The target is a bacterial PIN domain-containing protein. Its site is a largely helical surface that mixes aliphatic and charged side chains, and the binder is a nanobody. Every structure and outcome described here is computed, and none rests on a binding measurement.

Target sequence: MVLVDTNVLIDVLEDDPQWAEWSVTRLRQLSAAHELAINPIVYAELSLAFEQVEELETVVSDLQLRFMEIPRAALFLAGKAFMRYRRKGGMKHNVLPDFFIGAHAAVAELPLLTRDTRRYRTYFPTVHVISPDA

Starting nanobody: EVQLVESGGGLVQPGGSLRLSCAASGNTFSWFSMSWVRQAPGKGLEWVATISPTGSSTDYVDSVKGRFTISRDNAKKSLYLQMNSLRAEDTAVYYCARLNNKNNELDYRGQGTLVTVSS

Predicted structure:
Amino acid sequence: MVLVDTNVLIDVLEDDPQWAEWSVTRLRQLSAAHELAINPIVYAELSLAFEQVEELETVVSDLQLRFMEIPRAALFLAGKAFMRYRRKGGMKHNVLPDFFIGAHAAVAELPLLTRDTRRYRTYFPTVHVISPDA
Amino acid sequence: EVQLVESGGGLVQPGGSLRLSCAASGNTFSWFSMSWVRQAPGKGLEWVATISPTGSSTDYVDSVKGRFTISRDNAKKSLYLQMNSLRAEDTAVYYCARLNNKNNELDYRGQGTLVTVSS
Repeated sequence: MVLVDTNVLIDVLEDDPQWAEWSVTRLRQLSAAHELAINPIVYAELSLAFEQVEELETVVSDLQLRFMEIPRAALFLAGKAFMRYRRKGGMKHNVLPDFFIGAHAAVAELPLLTRDTRRYRTYFPTVHVISPDA
Repeated sequence: EVQLVESGGGLVQPGGSLRLSCAASGNTFSWFSMSWVRQAPGKGLEWVATISPTGSSTDYVDSVKGRFTISRDNAKKSLYLQMNSLRAEDTAVYYCARLNNKNNELDYRGQGTLVTVSS
């Protein structure tokens, strides 16, 4: 099971000129050996791209994404990780999506597929992050 | 539901050229490998060409290699087949087809566009 971050899915859906090939290739490679999953936070972020829920449900079905609920332990960890972010001078006053996504991967012991790695490596160092090579 | 609409078929002389287009609906066009398949009168479906989701890889049936070029434009959600040096045996209904990403079997196909190669 691999948890997929919003940015990788957006690369595919918008045919990003820089990243679509990497994101499509990596998703298809991982799906051959693993089930791909999204959580409620990723679903909600994807919803910004669609006018109707049926459009997003078609995406979930076409890409064969499993929807996973976030465990309460991960929700608690997300809050604690956000407190550390604030103590390090973070300027946001609400828990960011990345903290929910990273905490879910950490607690459920899932690899996380993403292009944007800095916060995950900083606040969830035990998570195996799958990303583009620098 | 996915819709695939082919166009660009017609009557052409041997040695001529024709470009087929396929317009796709929906938001997931760039996720799928796409193919052209054809059906000659009284025959079964024959695979013609396939293109990878981003267009980086293509493959062709031997009988059309060097004559046909498959391409796609993901921004326009469109698939193309450029057909050059057409022969009478290329006469068929041509279908745009979407492939299942797990097993490369046909997932959906369009209604087809007729290509007739005749003097």

Residues are numbered sequentially along each chain, not by an antibody scheme. Each round modifies the running best, initially the starting nanobody, and is compared with it.

## Round 1: position 30

Replacing serine 30 with arginine in CDR1 weakens predicted binding. Serine hydrogen-bonds to the backbone of target Val12, whereas arginine bonds to that of Leu13 and lies against Val12, Leu13 and Asp15. The added contact apparently does not repay the loss of the serine bond and of packing between binder Asn74 and target Asp15.

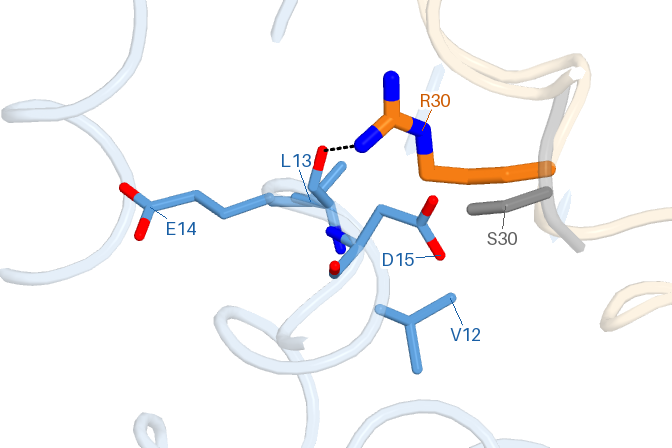
Serine 30 (gray) to arginine (orange), with target Val12, Leu13, Glu14 and Asp15 in blue. Only one of the repeated predictions is pictured each time, with dashes for its possible hydrogen bonds; the text counts only contacts that most of the models share.

## Round 2: position 28

Changing threonine 28 to lysine in CDR1 ranks far worse. Threonine rests against target Val59 and Asp62 and hydrogen-bonds to the latter. The lysine variant cannot be placed reliably, suggesting that a complementary charge is no substitute for a short, hydroxyl-bearing side chain.

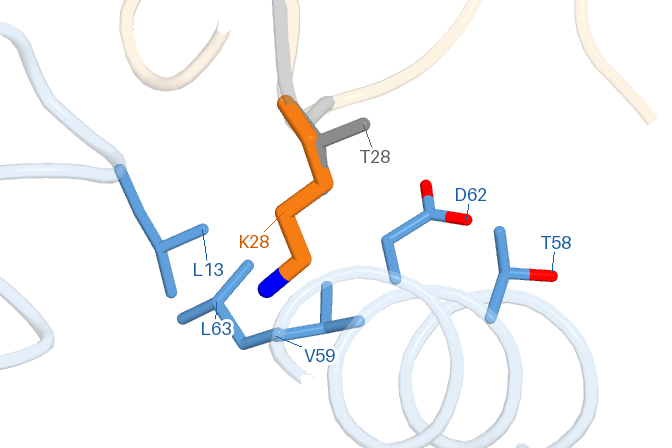
Threonine 28 to lysine, overlaid on the earlier pose near target Thr58, Val59 and Asp62.

## Round 3: position 100

Asparagine 100 to alanine in CDR3 leaves predicted binding essentially unchanged. Neither residue touches the target consistently, and the replacement is not kept.

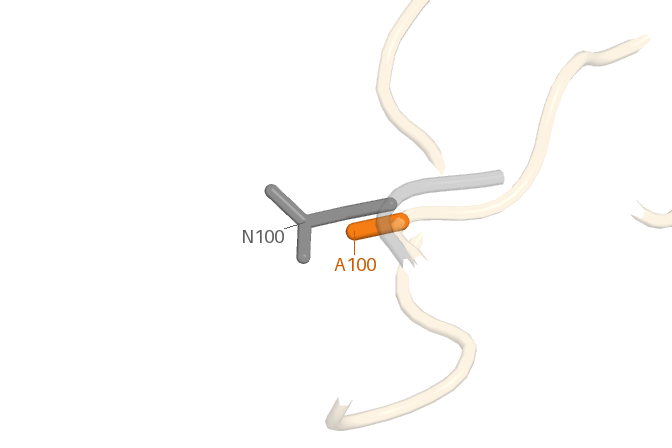
Asparagine 100 to alanine, with no target residue near enough to show.

## Round 4: position 33

Serine 33 to valine in CDR1 is computed to be favorable and enters the running best. Both residues only graze target Arg28, while binder Thr54 shifts from target Val24 to Ala20. These contacts do not clearly explain the gain, although a branched nonpolar side chain may steady the neighboring loops.

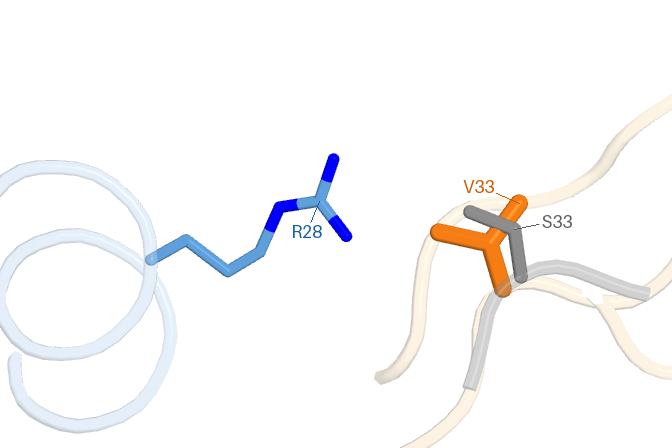
Serine 33 to valine beside target Arg28.

## Round 5: position 31

With tryptophan 31 changed to valine in CDR1, the modelled interface deteriorates sharply. The indole ring contacts target Val12, Leu27, Arg28 and Leu63, a mostly hydrophobic patch. Valine yields no dependable binding arrangement, probably because it is too small to span that surface.

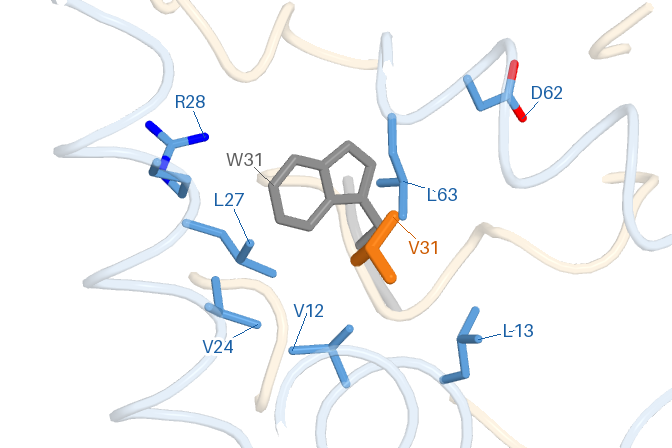
Tryptophan 31 to valine among target Val12, Leu27, Arg28 and Leu63.

## Round 6: position 31

Tryptophan 31 to isoleucine ranks far worse. The ring's contacts with the same target patch give way to an uncertain placement of the nanobody. Isoleucine is larger than valine and strongly hydrophobic, so the patch seems to need the breadth of the ring as well as nonpolar character.

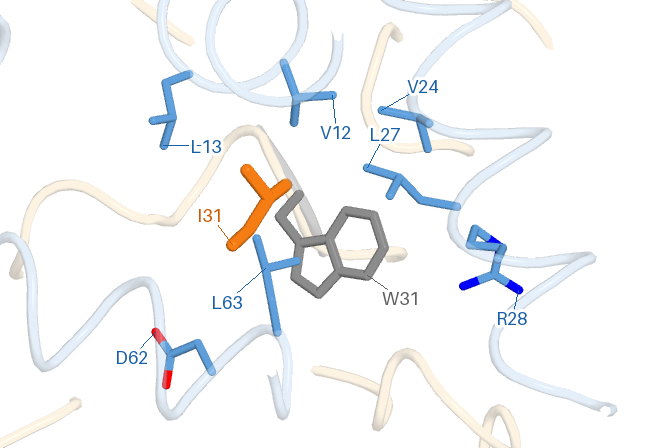
Tryptophan 31 to isoleucine among target Val12, Leu27, Arg28 and Leu63.

## Round 7: position 30

Serine 30 to arginine, now alongside binder Val33, is expected to hurt binding. The serine's bond to the backbone of target Val12 is exchanged for contact with Asp15. Binder framework residue Asn74 loses its hydrogen bond and packing with that aspartate, so arginine appears to displace more than it supplies.

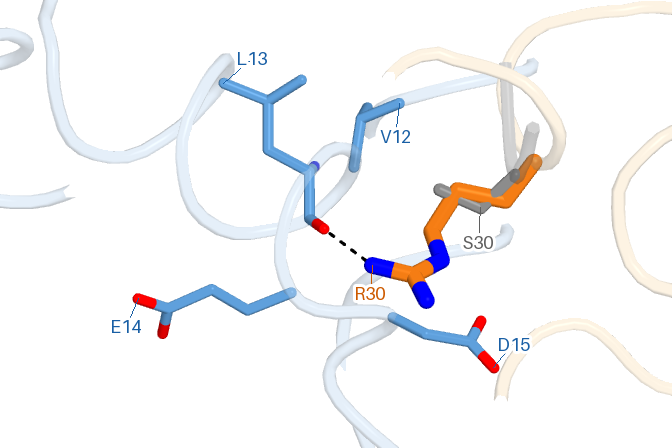
Serine 30 to arginine near target Val12, Leu13 and Asp15.

## Round 8: position 54

Predicted binding is weaker after changing threonine 54 to asparagine in CDR2. Both residues touch and hydrogen-bond to target Glu21, but asparagine loses contact with Ala20, perhaps for lack of threonine's methyl group. Hydrogen bonds from binder Ser56 to target Glu21 and from binder Asn74 to target Asp15 also disappear.

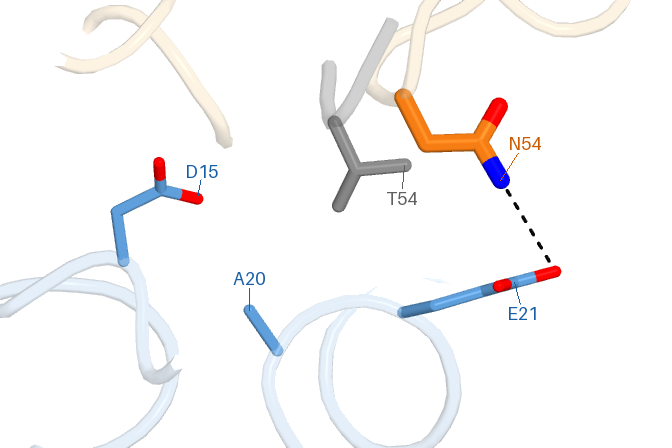
Threonine 54 to asparagine with target Asp15, Ala20 and Glu21.

## Round 9: position 28

Threonine 28 to arginine is computed to be highly unfavorable. Threonine's fit against target Val59 and Asp62 gives way to no reliable complex. As with lysine, a long cationic side chain seems ill suited to this spot, despite the nearby acid.

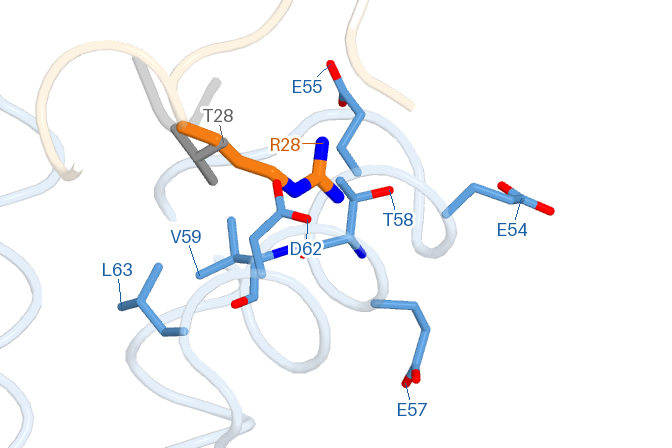
Threonine 28 to arginine, overlaid on the earlier pose near target Glu55, Thr58, Val59 and Asp62.

## Round 10: position 53

Proline 53 to alanine in CDR2 ranks worse. Proline sits against target Val24, whereas alanine only brushes Val24 and Arg28. New contacts form elsewhere, but binder Trp31 loses target Val12, and binder Thr54 loses target Ala20 and its bond to Glu21. The rigid proline ring may both supply nonpolar surface and position its loop.

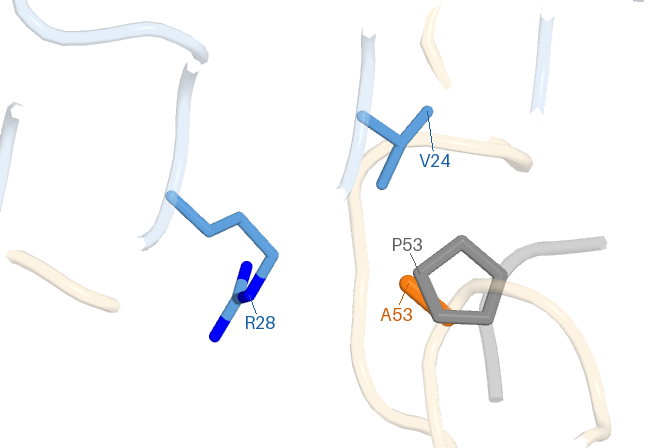
Proline 53 to alanine beside target Val24 and Arg28.

## Round 11: positions 100 and 101

Asparagine 100 to alanine and asparagine 101 to tryptophan, made together in CDR3, give much stronger predicted binding, and both are carried forward. Binder Asn101 touches and hydrogen-bonds only to target Arg28. Tryptophan spreads across target Leu27, Arg28, Ser31 and Leu63, bonds to Arg28 through its own backbone, and also bonds to Ser31 and the Leu63 backbone. Position 100 stays peripheral, skimming target Gln64 before and Arg28 after.

CDR1 adjusts too. Its Trp31 trades target Leu27 for Leu9, its Thr28 reaches target Thr58, and its Asn27 leaves target Phe50 to bond with the Glu55 backbone. Binder Ser30 loses its bond to target Val12. Because Ala100 alone is neutral in round 3, the new ring's hydrophobic coverage is the likelier source of the gain, although tryptophan is not tested by itself.

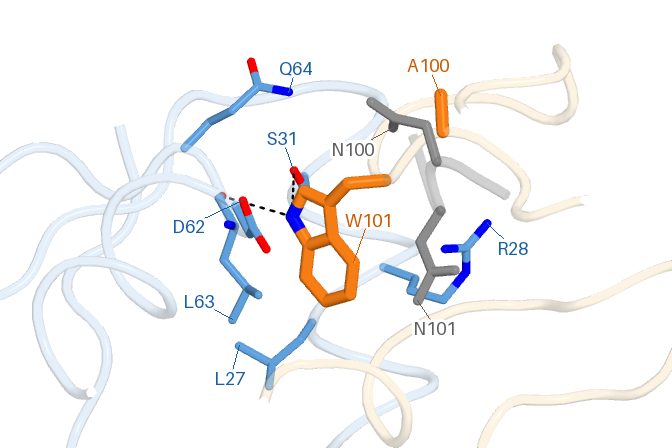
Asparagine 101 to tryptophan and asparagine 100 to alanine, with target Leu27, Arg28, Ser31 and Leu63.

## Round 12: position 32

Phenylalanine 32 to leucine in CDR1 makes predicted binding much weaker. Phenylalanine lies against target Asp62, and the leucine variant has no well-defined placement. That contact alone hardly explains so large an effect; the aromatic ring may also support the loop's shape.

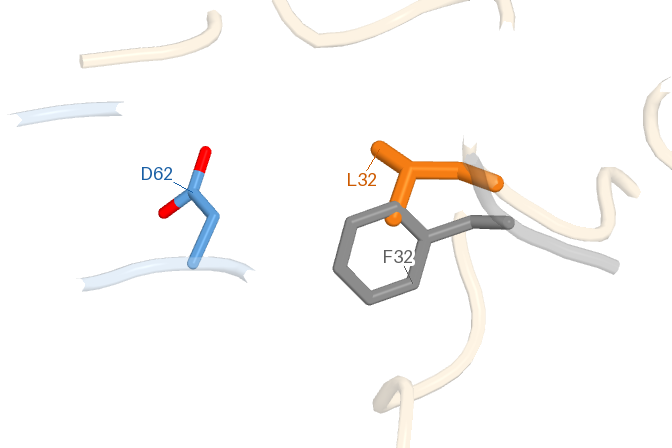
Phenylalanine 32 to leucine beside target Asp62.

## Round 13: position 30

Serine 30 to arginine, now with the altered CDR3, improves the modelled interface and joins the running best. Serine here makes only glancing contact with target Val12, while arginine rests on Val12 and hydrogen-bonds to the Leu13 backbone. Binder Trp101 also reaches target Val24, and the backbone of binder Asn103 bonds to target Arg28.

In rounds 1 and 7, this replacement costs the serine's hydrogen bond and contacts made by binder Asn74. Here it costs neither, which plausibly explains the reversal.

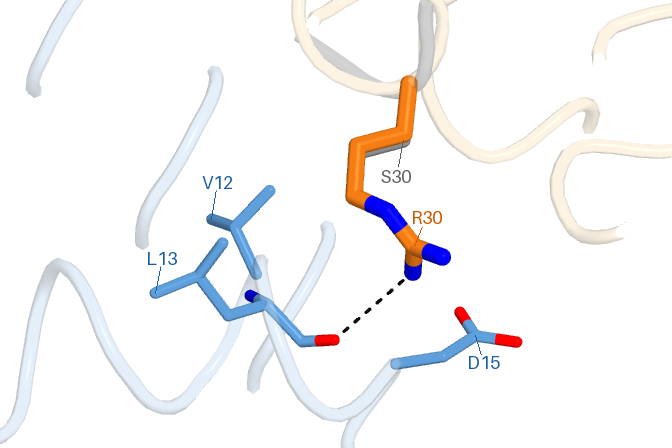
Serine 30 to arginine with target Val12, Leu13 and Asp15.

## Round 14: position 31

Tryptophan 31 to valine is expected to hurt greatly in this background. Tryptophan now contacts target Leu9, Val12, Leu13, Val59 and Leu63, of which valine retains only Val12 and Leu63. Binder Arg30 loses its packing against target Val12, and binder Val33 and Ala100 lose interactions with target Arg28. Underfilling the hydrophobic patch thus appears to loosen its surroundings.

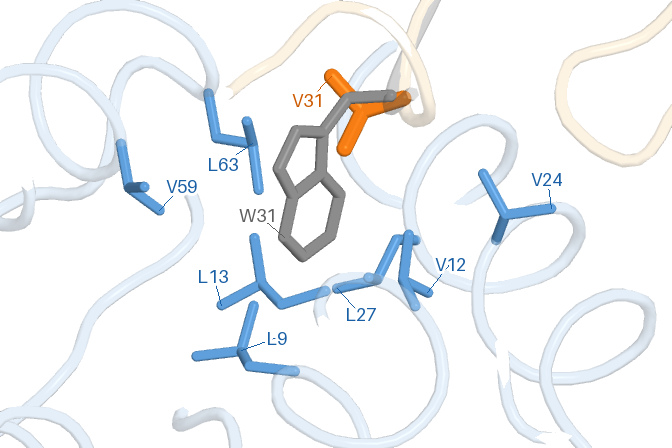
Tryptophan 31 to valine among target Leu9, Val12, Leu13, Val59 and Leu63.

## Round 15: positions 28 and 98

Threonine 28 to phenylalanine, combined with arginine 98 to tyrosine in CDR3, ranks far worse. Threonine contacts target Thr58, Val59 and Asp62 and hydrogen-bonds to Asp62, which binder Arg98 only just reaches. The variant gives no trustworthy complex. Losing threonine fits the earlier results at position 28, but the two effects cannot be separated.

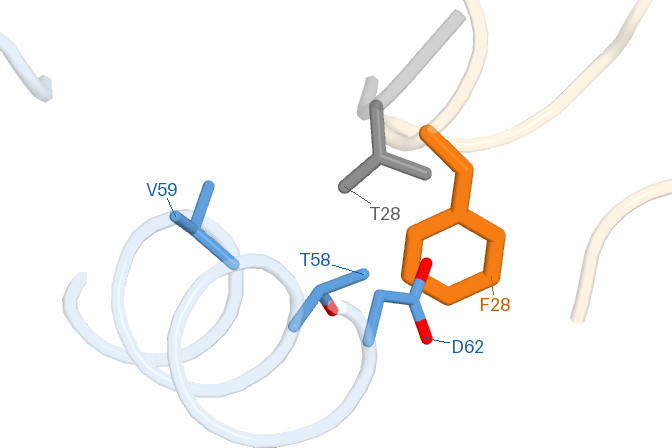
Threonine 28 to phenylalanine, overlaid on the earlier pose near target Thr58, Val59 and Asp62.

## Overall result

The best design is that of round 13, which carries Arg30, Val33, Ala100 and Trp101. It ranks far better than the start, and its interface is predicted with confidence.

Final nanobody: EVQLVESGGGLVQPGGSLRLSCAASGNTFRWFVMSWVRQAPGKGLEWVATISPTGSSTDYVDSVKGRFTISRDNAKKSLYLQMNSLRAEDTAVYYCARLAWKNNELDYRGQGTLVTVSS

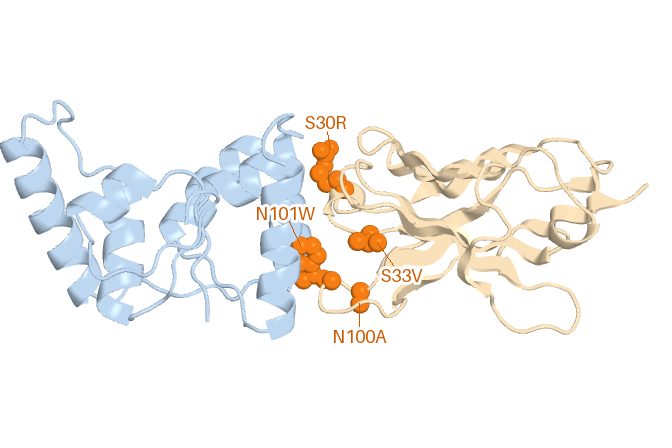
The final complex, with the target pale blue, the binder pale orange and side chains that differ from the start as orange spheres.

The predictions favor a binder that covers this target's aliphatic helical surface with large aromatic side chains: tryptophan at position 31 against target Leu9, Val12, Leu13, Val59 and Leu63, and tryptophan at 101 against target Val24, Leu27, Arg28 and Leu63. Around them, they favor compact hydrogen-bonding threonines at binder positions 28 and 54, facing target Asp62 and Glu21 respectively, together with binder Phe32, Val33 and Pro53. Arginine at 30 is favored only with the altered CDR3, where serine no longer makes its hydrogen bond.

The replacements to avoid, on these predictions, are smaller aliphatic residues at 31 or 32, long basic residues at 28, alanine at 53 and asparagine at 54.